# Substitutions in a minibinder against a Deinococcus DUF3809 protein

The target was a DUF3809 domain-containing protein from Deinococcus.

Target sequence: MLIEAQQTFTLRHPGGQAAGLAFVRDAGAALAHVRFLRGLRADARGVTGELIVPVPVLGEVDLPFLSRLTVTPDGATLTPQPIGGERAWVEVAGQAQVDAAGAVTFHFHFRAHLATPQAEGWGGAAFEKMVRAAAGRTLERVAGELPAGIGAAMGRAD

Starting binder sequence: QSPEEVVERFRGRRIRRRAREFLRLNQEYVRRLRERGEEEEAEEYRRDAENFLREAAEAAEESPEMAREAERRLELFSELLRFLIRHMQ

The predicted pose of the binder on its target:
């Protein structure tokens, strides 16, 4: 099943434009304090890790992701990349634009692919719909923590 | 057949209580969806939940094994509904 969440927000980098640009182009540093991300690793090609979604009934669902980082004139983008062999995974797309004052506008789009038990016999369609709704609301809530996590990384630039 | 009548088809005090709780939770979730202006989703959930309830009653009538499975699924779906209602406000 597929669920989605988006987050758009603006934070001011205390170091101004140049520090803000360096910050968003270092995805590992920028995402280091986002509590729902685990196993985060970043290099020149991009960022990989796991997005954690605590879905009722299913428990904590670990969603691996791989995103390519591209430097842009005013910031950076994350473009999701294929992950072979995974039954559950997430596409993490992101954009960050930094203005002259050091205000950074972020846009994230998550597309989570969850493995749900196939309905066997009766009641499976209703089960899948309820799990999808619960997982979707959980992903929205988890994604809503991004501003706090990224903001903490800005304040902890040591 | 009304969903309240379907609830009464369950044989056994525990499973009938769980069926009744499930129906109550579904009606509450449907009500909350309607309050948010999500009429199409609300109607879809109402239909699917009532169809599930009818199918659970039919399965429970087939065998004691199927009755235990029906009770388990009623409990799971009620847990999901409690979560959904809680996270709507």
């Amino acid at each position: 099943m597929l669920i989605e969440a988006q987050q758009t927000f603006t934070l001011r980098h205390p170091g101004g434009q140049a520090a803000g640009l360096a910050f968003v182009r270092d995805a590992g540093a920028a995402l280091a304090h986002v509590r729902f991300l685990r196993g985060l690793r970043a290099d020149a090609r991009g960022v990989t890790g796991e997005l954690i979604v605590p879905v009722p009934v299913l428990g904590e669902v670990d969603l691996p992701f791989l995103s390519r980082l591209t430097v842009t004139p005013d910031g950076a983008t994350l473009t999701p990349q294929p992950i072979g062999g995974e039954r559950a995974w997430v596409e993490v797309a992101g954009q960050a634009q930094v203005d002259a004052a050091g205000a950074v506008t972020f846009h994230f789009h998550f597309r989570a692919h969850l493995a749900t038990p196939q309905a066997e016999g009766w009641g499976g369609a209703a089960f899948e719909k309820m799990v999808r709704a619960a997982a979707g609301r959980t992903l929205e809530r988890v994604a809503g923590e991004l501003p706090a996590g990224i903001g903490a990384a800005m304040g902890r630039a040591d | 057949q009304s969903p309240e009548e379907v609830v009464e088809r369950f044989r056994g005090r525990r499973i009938r209580r769980r069926a009744r709780e499930f129906l109550r939770l579904n009606q509450e979730y449907v009500r909350r969806l309607r309050e948010r202006g999500e009429e199409e989703e609300a109607e879809e959930y109402r239909r699917d939940a009532e169809n599930f309830l009818r199918e659970a009653a039919e399965a429970a009538e087939e065998s004691p094994e199927m009755a235990r499975e029906a009770e388990r699924r009623l409990e799971l779906f009620s847990e999901l509904l409690r979560f959904l209602i809680r996270h709507m406000q």

All structures and binding effects described here were computed rather than measured.

## Phe83→Ile

Phe83, on helix 4 of the binder, rested against target Pro56 and Ala134. The Phe83→Ile variant was predicted to bind more weakly than the starting design, which remained the baseline. The variant could not be placed on the target with confidence, so its contacts were unknown. A short, branched side chain may have been unable to span the surface that the ring covered.

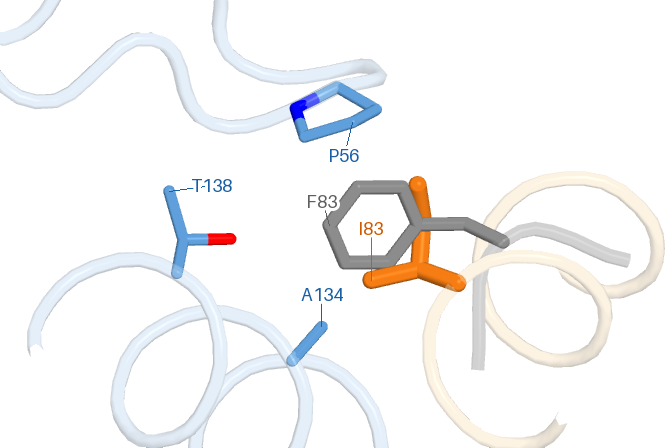
Phe83→Ile, with the old side chain in gray, the new one in orange, and target Pro56, Ala134 and Thr138 in blue. In every panel, a dashed line is a polar contact in that particular model; the text follows the consensus of the predictions, so the two can differ.

## Phe77→Tyr

Phe77, also on binder helix 4, touched target Ala126, Phe127 and Met130. The computed effect of Phe77→Tyr on binding was positive, and the variant became the baseline. Tyrosine stayed against Phe127 and Met130 and hydrogen-bonded to the backbone of target Gly123, while binder Leu84 lost its packing against target Arg137. The added hydroxyl offered a tempting explanation, but these contacts alone did not establish the cause.

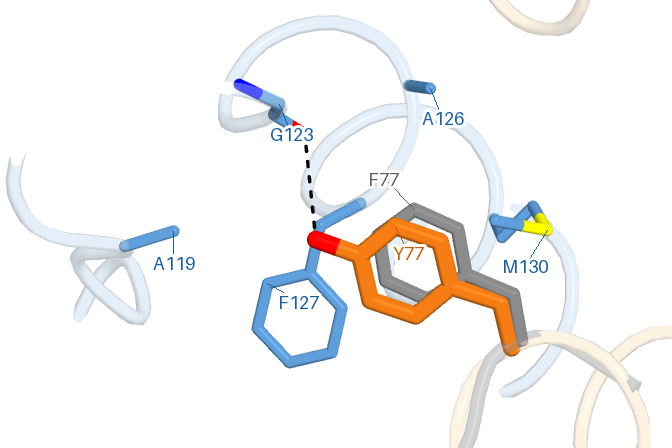
Phe77→Tyr with target Gly123, Ala126, Phe127 and Met130.

## Glu55→Gln

On binder helix 3, Glu55 lay against target Trp122 and hydrogen-bonded to the backbone of target Gly123. Glu55→Gln left predicted binding neither stronger nor weaker, and it was not carried forward. Glutamine, similar in shape but uncharged, made both contacts, suggesting that neither needed a negative charge.

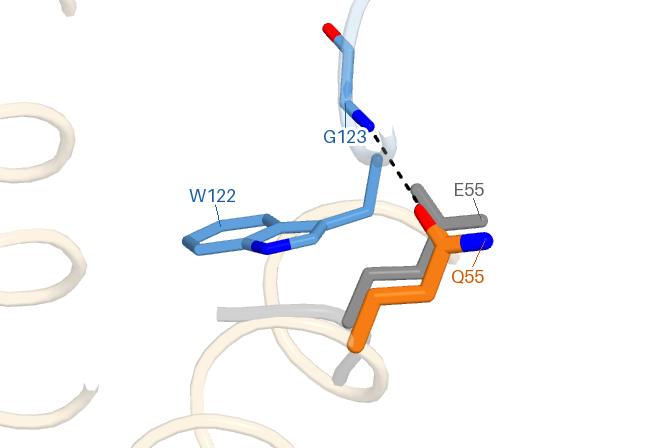
Glu55→Gln beside target Trp122 and Gly123.

## Phe83→Leu

Phe83→Leu replaced the binder ring that met target Pro56 and Ala134 with a smaller hydrophobic side chain. Set against the baseline, the variant was expected to bind more weakly, and phenylalanine stayed. No reliable arrangement of the complex emerged. Leucine branches farther from the backbone than isoleucine, so their shared problem was probably the missing ring rather than the position of the branch.

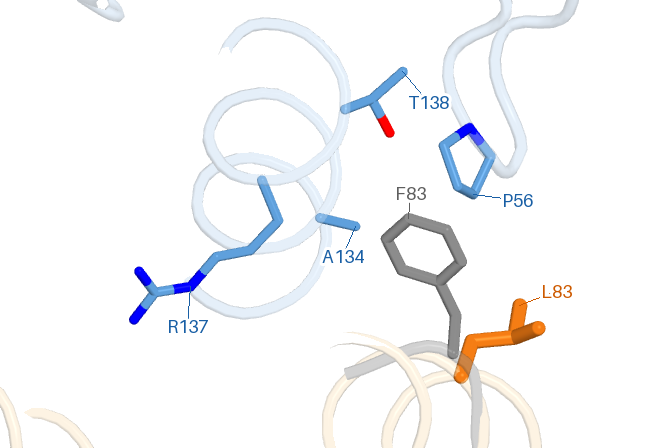
Phe83→Leu with target Pro56, Ala134, Arg137 and Thr138.

## Ala49→Lys

Ala49, on binder helix 3, only grazed target Ala126. Introducing Ala49→Lys brought a decline in predicted binding, and the baseline was unchanged. Lysine reached target Ala126 and Met130, but binder Tyr45 lost contact with Met130 and binder Asp48 with Ala126. The long, charged side chain may have gained its place at its neighbors' expense.

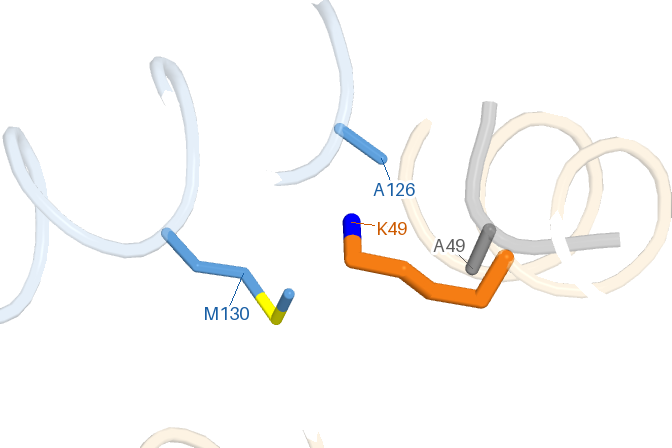
Ala49→Lys near target Ala126 and Met130.

## Asp48→Leu

Asp48, on binder helix 3, touched target Ala126 and Lys129 and formed a salt bridge with the latter. The Asp48→Leu variant was predicted to bind far more strongly and became the baseline.

Leucine gave up the salt bridge but still touched both residues. Binder Glu41 and Glu44 gained salt bridges to Lys129, with Glu44 recovering one seen in the starting design and also packing against the lysine. Leucine probably suited the methyl group of Ala126 and the hydrocarbon stem of Lys129, leaving the glutamates to pair with its charged tip.

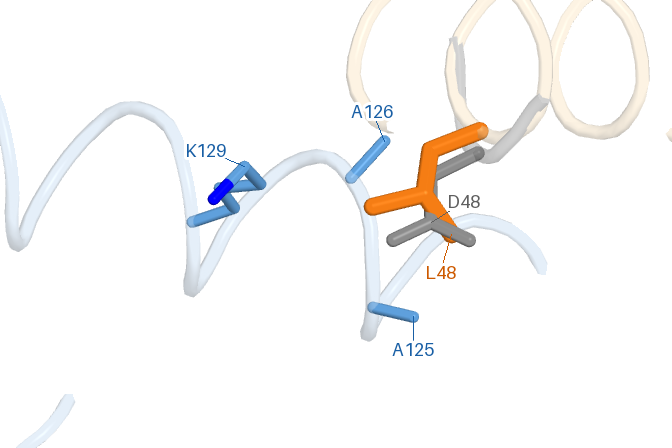
Asp48→Leu with target Ala125, Ala126 and Lys129.

## Ala49→Asn

In this baseline, binder Ala49 had no consistent contact with the target. The modelled effect of Ala49→Asn on binding was favorable, and the substitution joined Tyr77 and Leu48 in the baseline. Asparagine settled against target Met130. It was perhaps long enough to reach across the gap, yet short enough to avoid the disruption seen with lysine.

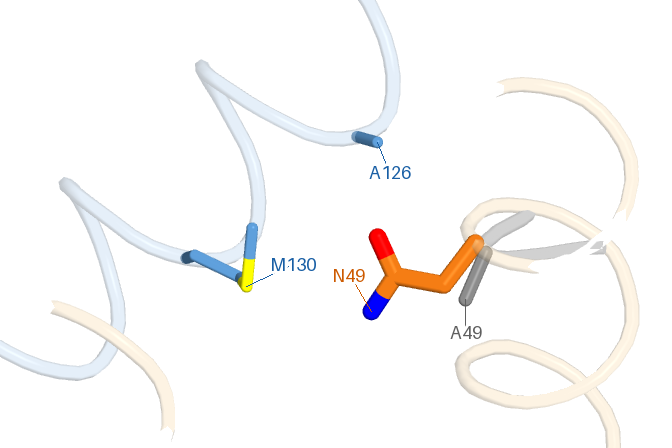
Ala49→Asn near target Ala126 and Met130.

## Tyr77→Lys

Binder Tyr77 lay against target Gly123, Phe127 and Met130 and hydrogen-bonded to the Gly123 backbone. Tyr77→Lys rendered predicted binding far weaker, so tyrosine was retained.

Lysine kept the hydrogen bond and touched target Ala126, Phe127 and Met130. However, binder Leu48, Asn49 and Leu76 lost their respective contacts with target Ala125, Met130 and Phe127. Placing a charge among nonpolar residues means stripping water from it, a cost that the hydrogen bond probably could not repay.

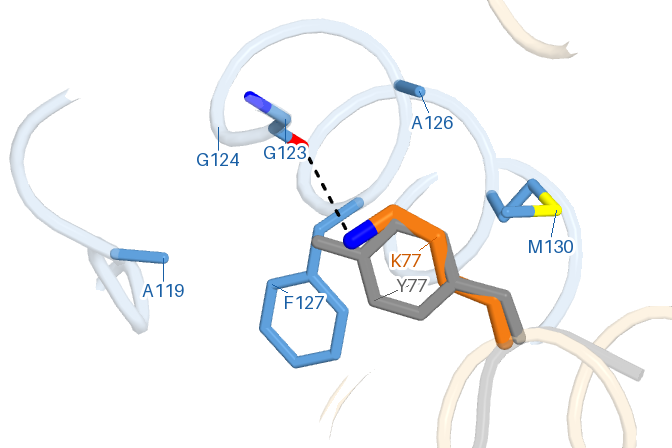
Tyr77→Lys among target Gly123, Ala126, Phe127 and Met130.

## Glu55→Gln alongside Leu48 and Asn49

Glu55→Gln was tried again, with binder Glu55 still touching target Trp122 and bonded to the target Gly123 backbone. Variant and baseline were computed to bind about equally, and glutamate stayed. Glutamine once more preserved both contacts, so the charge seemed dispensable in this background too.

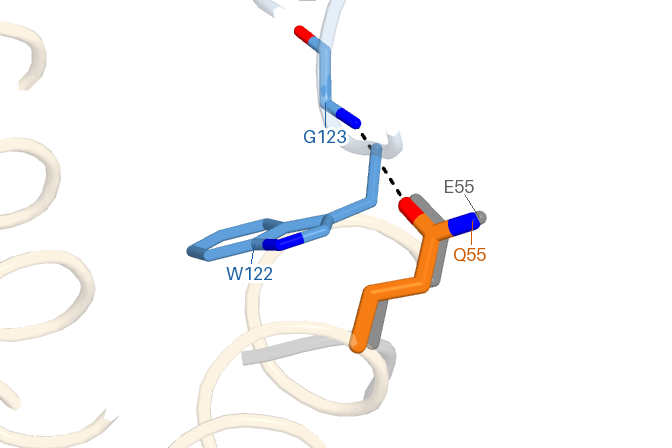
Glu55→Gln with target Trp122 and Gly123.

## Asn49→Trp

Binder Asn49 rested on target Met130. Introducing Asn49→Trp produced a steep decline in predicted binding, and the baseline kept asparagine. Tryptophan touched target Ala126 and Met130, while binder Leu48 lost target Ala125 and binder Leu80 traded target Val131 for Pro56. Together with the lysine result, these shifts suggested that position 49 had little room for a large side chain.

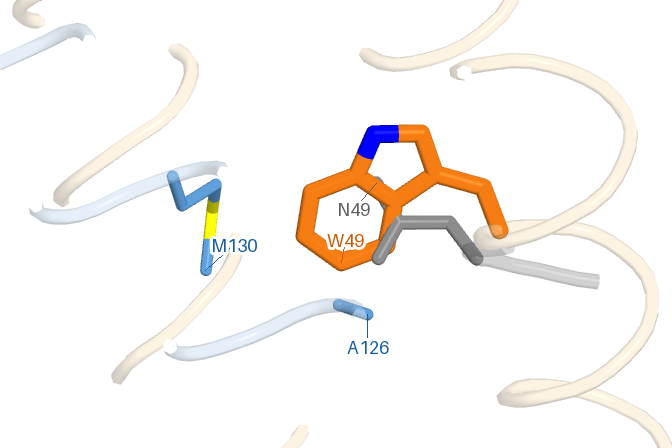
Asn49→Trp beside target Ala126 and Met130.

## Tyr77→Val

Tyr77→Val removed the binder ring and hydroxyl that engaged target Gly123, Phe127 and Met130. The variant was expected to bind on par with the baseline and was not adopted.

Valine touched only Met130. Elsewhere, binder Phe52, Glu79 and Leu80 picked up target Ala126, Val57 and Pro56, respectively, while binder Met66 and Leu76 lost target Trp122 and Phe127. This rearrangement may have compensated for the smaller side chain, and the hydrogen bond from position 77 appeared not to be essential.

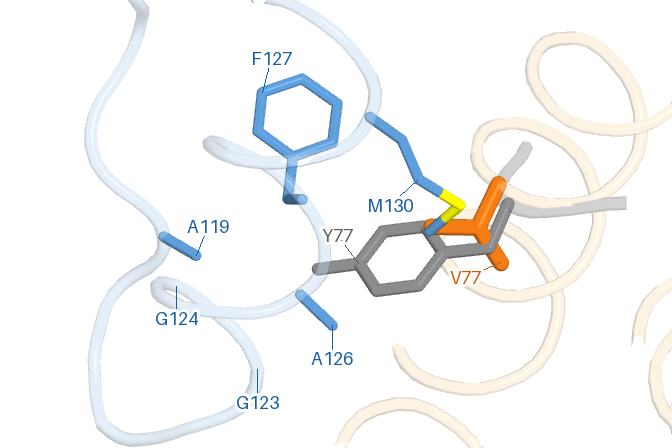
Tyr77→Val with target Gly123, Ala126, Phe127 and Met130.

## Tyr77→His

Tyr77→His put a smaller, polar ring where the binder's tyrosine met target Gly123, Phe127 and Met130. Its predicted effect on binding was neutral, and the baseline stood. Histidine touched target Ala126, Phe127 and Met130 without the hydrogen bond. Binder Glu79 gained target Val57, and binder Leu48 lost target Ala125. Unlike lysine, histidine is mostly uncharged at neutral pH, which may explain why it was tolerated.

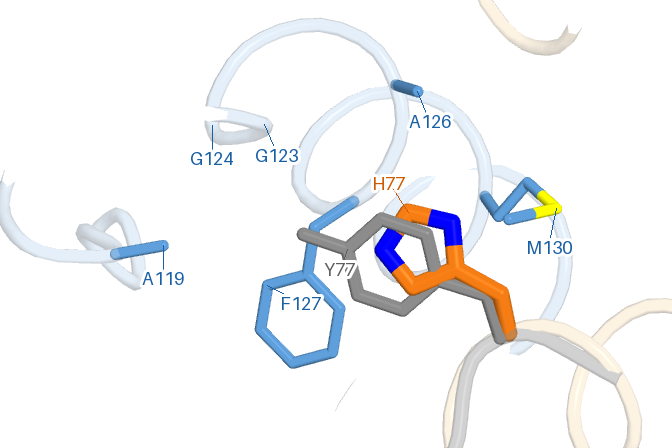
Tyr77→His among target Gly123, Ala126, Phe127 and Met130.

## Leu48→Arg

Binder Leu48 nestled against target Ala125, Ala126 and Lys129. Leu48→Arg weakened the binder's computed hold on the target, so leucine remained. Arginine kept those contacts and even added a hydrogen bond to the Ala125 backbone, but it placed a positive charge near Lys129. Since aspartate had also fared worse than leucine, this patch seemed to prefer a nonpolar partner to either charge.

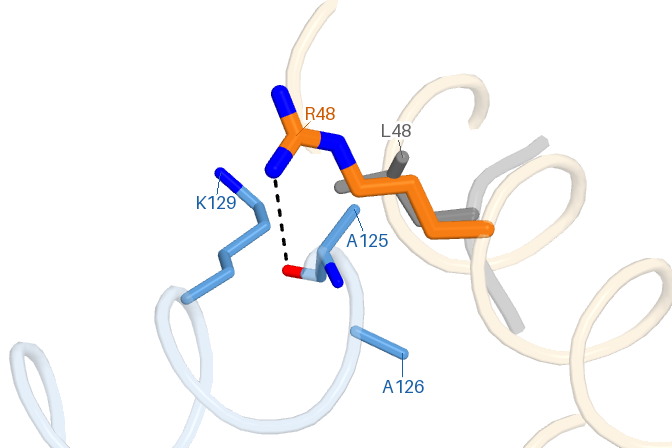
Leu48→Arg beside target Ala125, Ala126 and Lys129.

## Tyr77→Asn

Tyr77→Asn offered a small amide in place of the binder ring that covered target Gly123, Phe127 and Met130. Compared with the baseline, the variant had about the same predicted affinity, and tyrosine was kept. Asparagine contacted only Met130, while binder Glu79 gained target Val57, as it had with valine and histidine. That recurring contact may have offset some lost packing, though the contacts did not clearly explain why these residues matched tyrosine when phenylalanine, in an earlier baseline, had not.

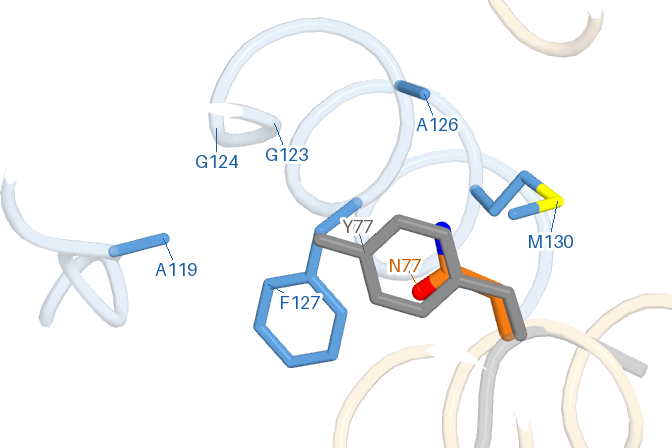
Tyr77→Asn near target Gly123, Ala126, Phe127 and Met130.

## His87→Glu

His87, in a loop near the binder's C-terminus, made a backbone hydrogen bond to target Arg137. Introducing His87→Glu gave no appreciable shift in predicted binding, and it was not carried forward. Glutamate leaned on Arg137 and formed a salt bridge with target Arg141, but the hydrogen bond was gone. The exchange may have been roughly even, since water competes strongly for charged groups.

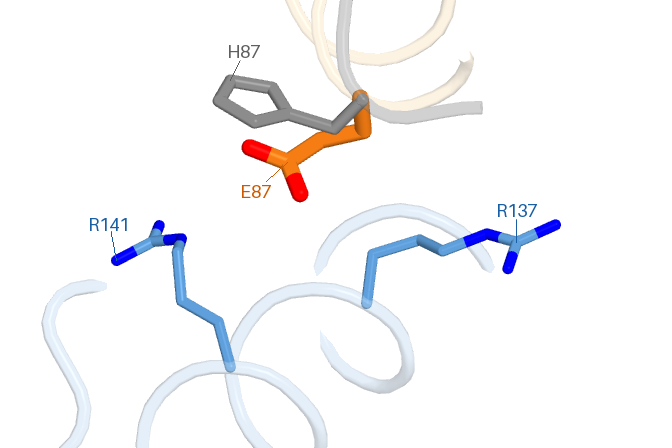
His87→Glu with target Arg137 and Arg141.

## Glu41→Arg

Glu41, on binder helix 3, formed a salt bridge with target Lys129. The Glu41→Arg variant was predicted to show weaker binding than the baseline, which kept glutamate. Reversing the charge removed the salt bridge and brought arginine close to target Arg137. Lost attraction and added repulsion probably both contributed.

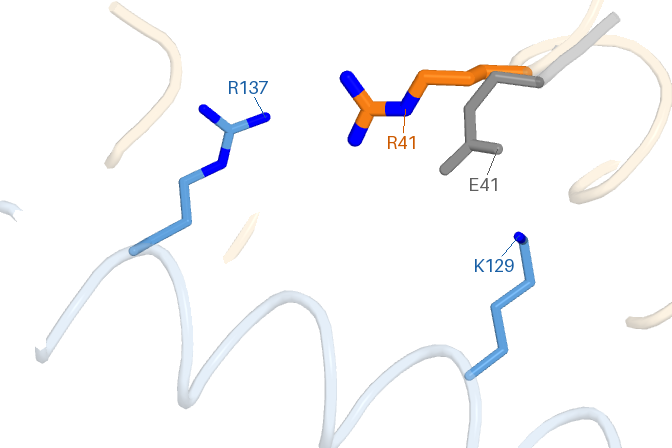
Glu41→Arg with target Lys129 and Arg137.

## The final design and what the target wants

The best design overall carried Asp48→Leu/Ala49→Asn/Phe77→Tyr. It was predicted to bind far better than the starting design, and its interface was modelled with confidence.

Final binder sequence: QSPEEVVERFRGRRIRRRAREFLRLNQEYVRRLRERGEEEEAEEYRRLNENFLREAAEAAEESPEMAREAERRLELYSELLRFLIRHMQ

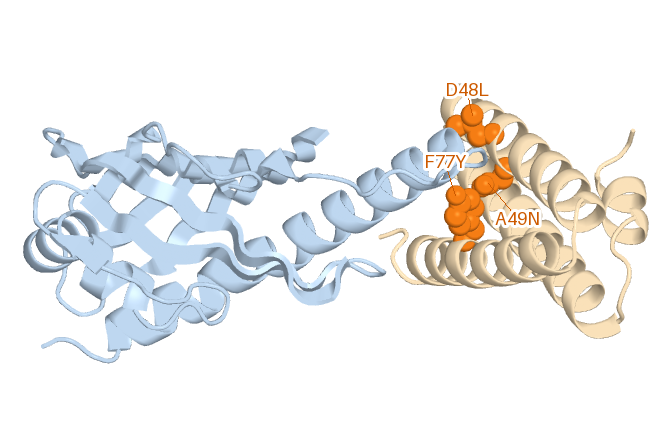
The final complex, with the target in pale blue, the binder in pale orange, and the side chains that differ from the start as orange spheres.

Binder helices 3 and 4 carried most of the modelled interface. Their residues Phe52, Glu55, Ala56, Ala59, Met66, Ala70 and Arg73 surrounded Trp122 in a target loop, while binder Tyr45, Asn49, Tyr77, Leu80, Leu81 and Leu84 gathered around Met130 on a target helix. Binder Leu76 and Leu80 also covered target Val57 and Phe127. Most of these positions were never varied, so their roles rested on the structure alone.

On the binder, the predictions favored nonpolar leucine at 48 against target Ala125, Ala126 and Lys129, with glutamate at 41 to pair with the lysine's charge. They also favored a modestly sized asparagine at 49 and phenylalanine's ring at 83 against target Pro56 and Ala134. At binder position 77, tyrosine was preferred to phenylalanine, although uncharged valine, histidine and asparagine each did about as well as tyrosine in the final background. Glutamine at 55 and glutamate at 87 made little difference.

The predictions argued against a positive charge at binder positions 41, 48 and 77, aspartate at 48, a long or bulky side chain at 49, and a smaller aliphatic residue at 83. A side chain's size and charge in its surroundings appeared to matter more than any single hydrogen bond it made.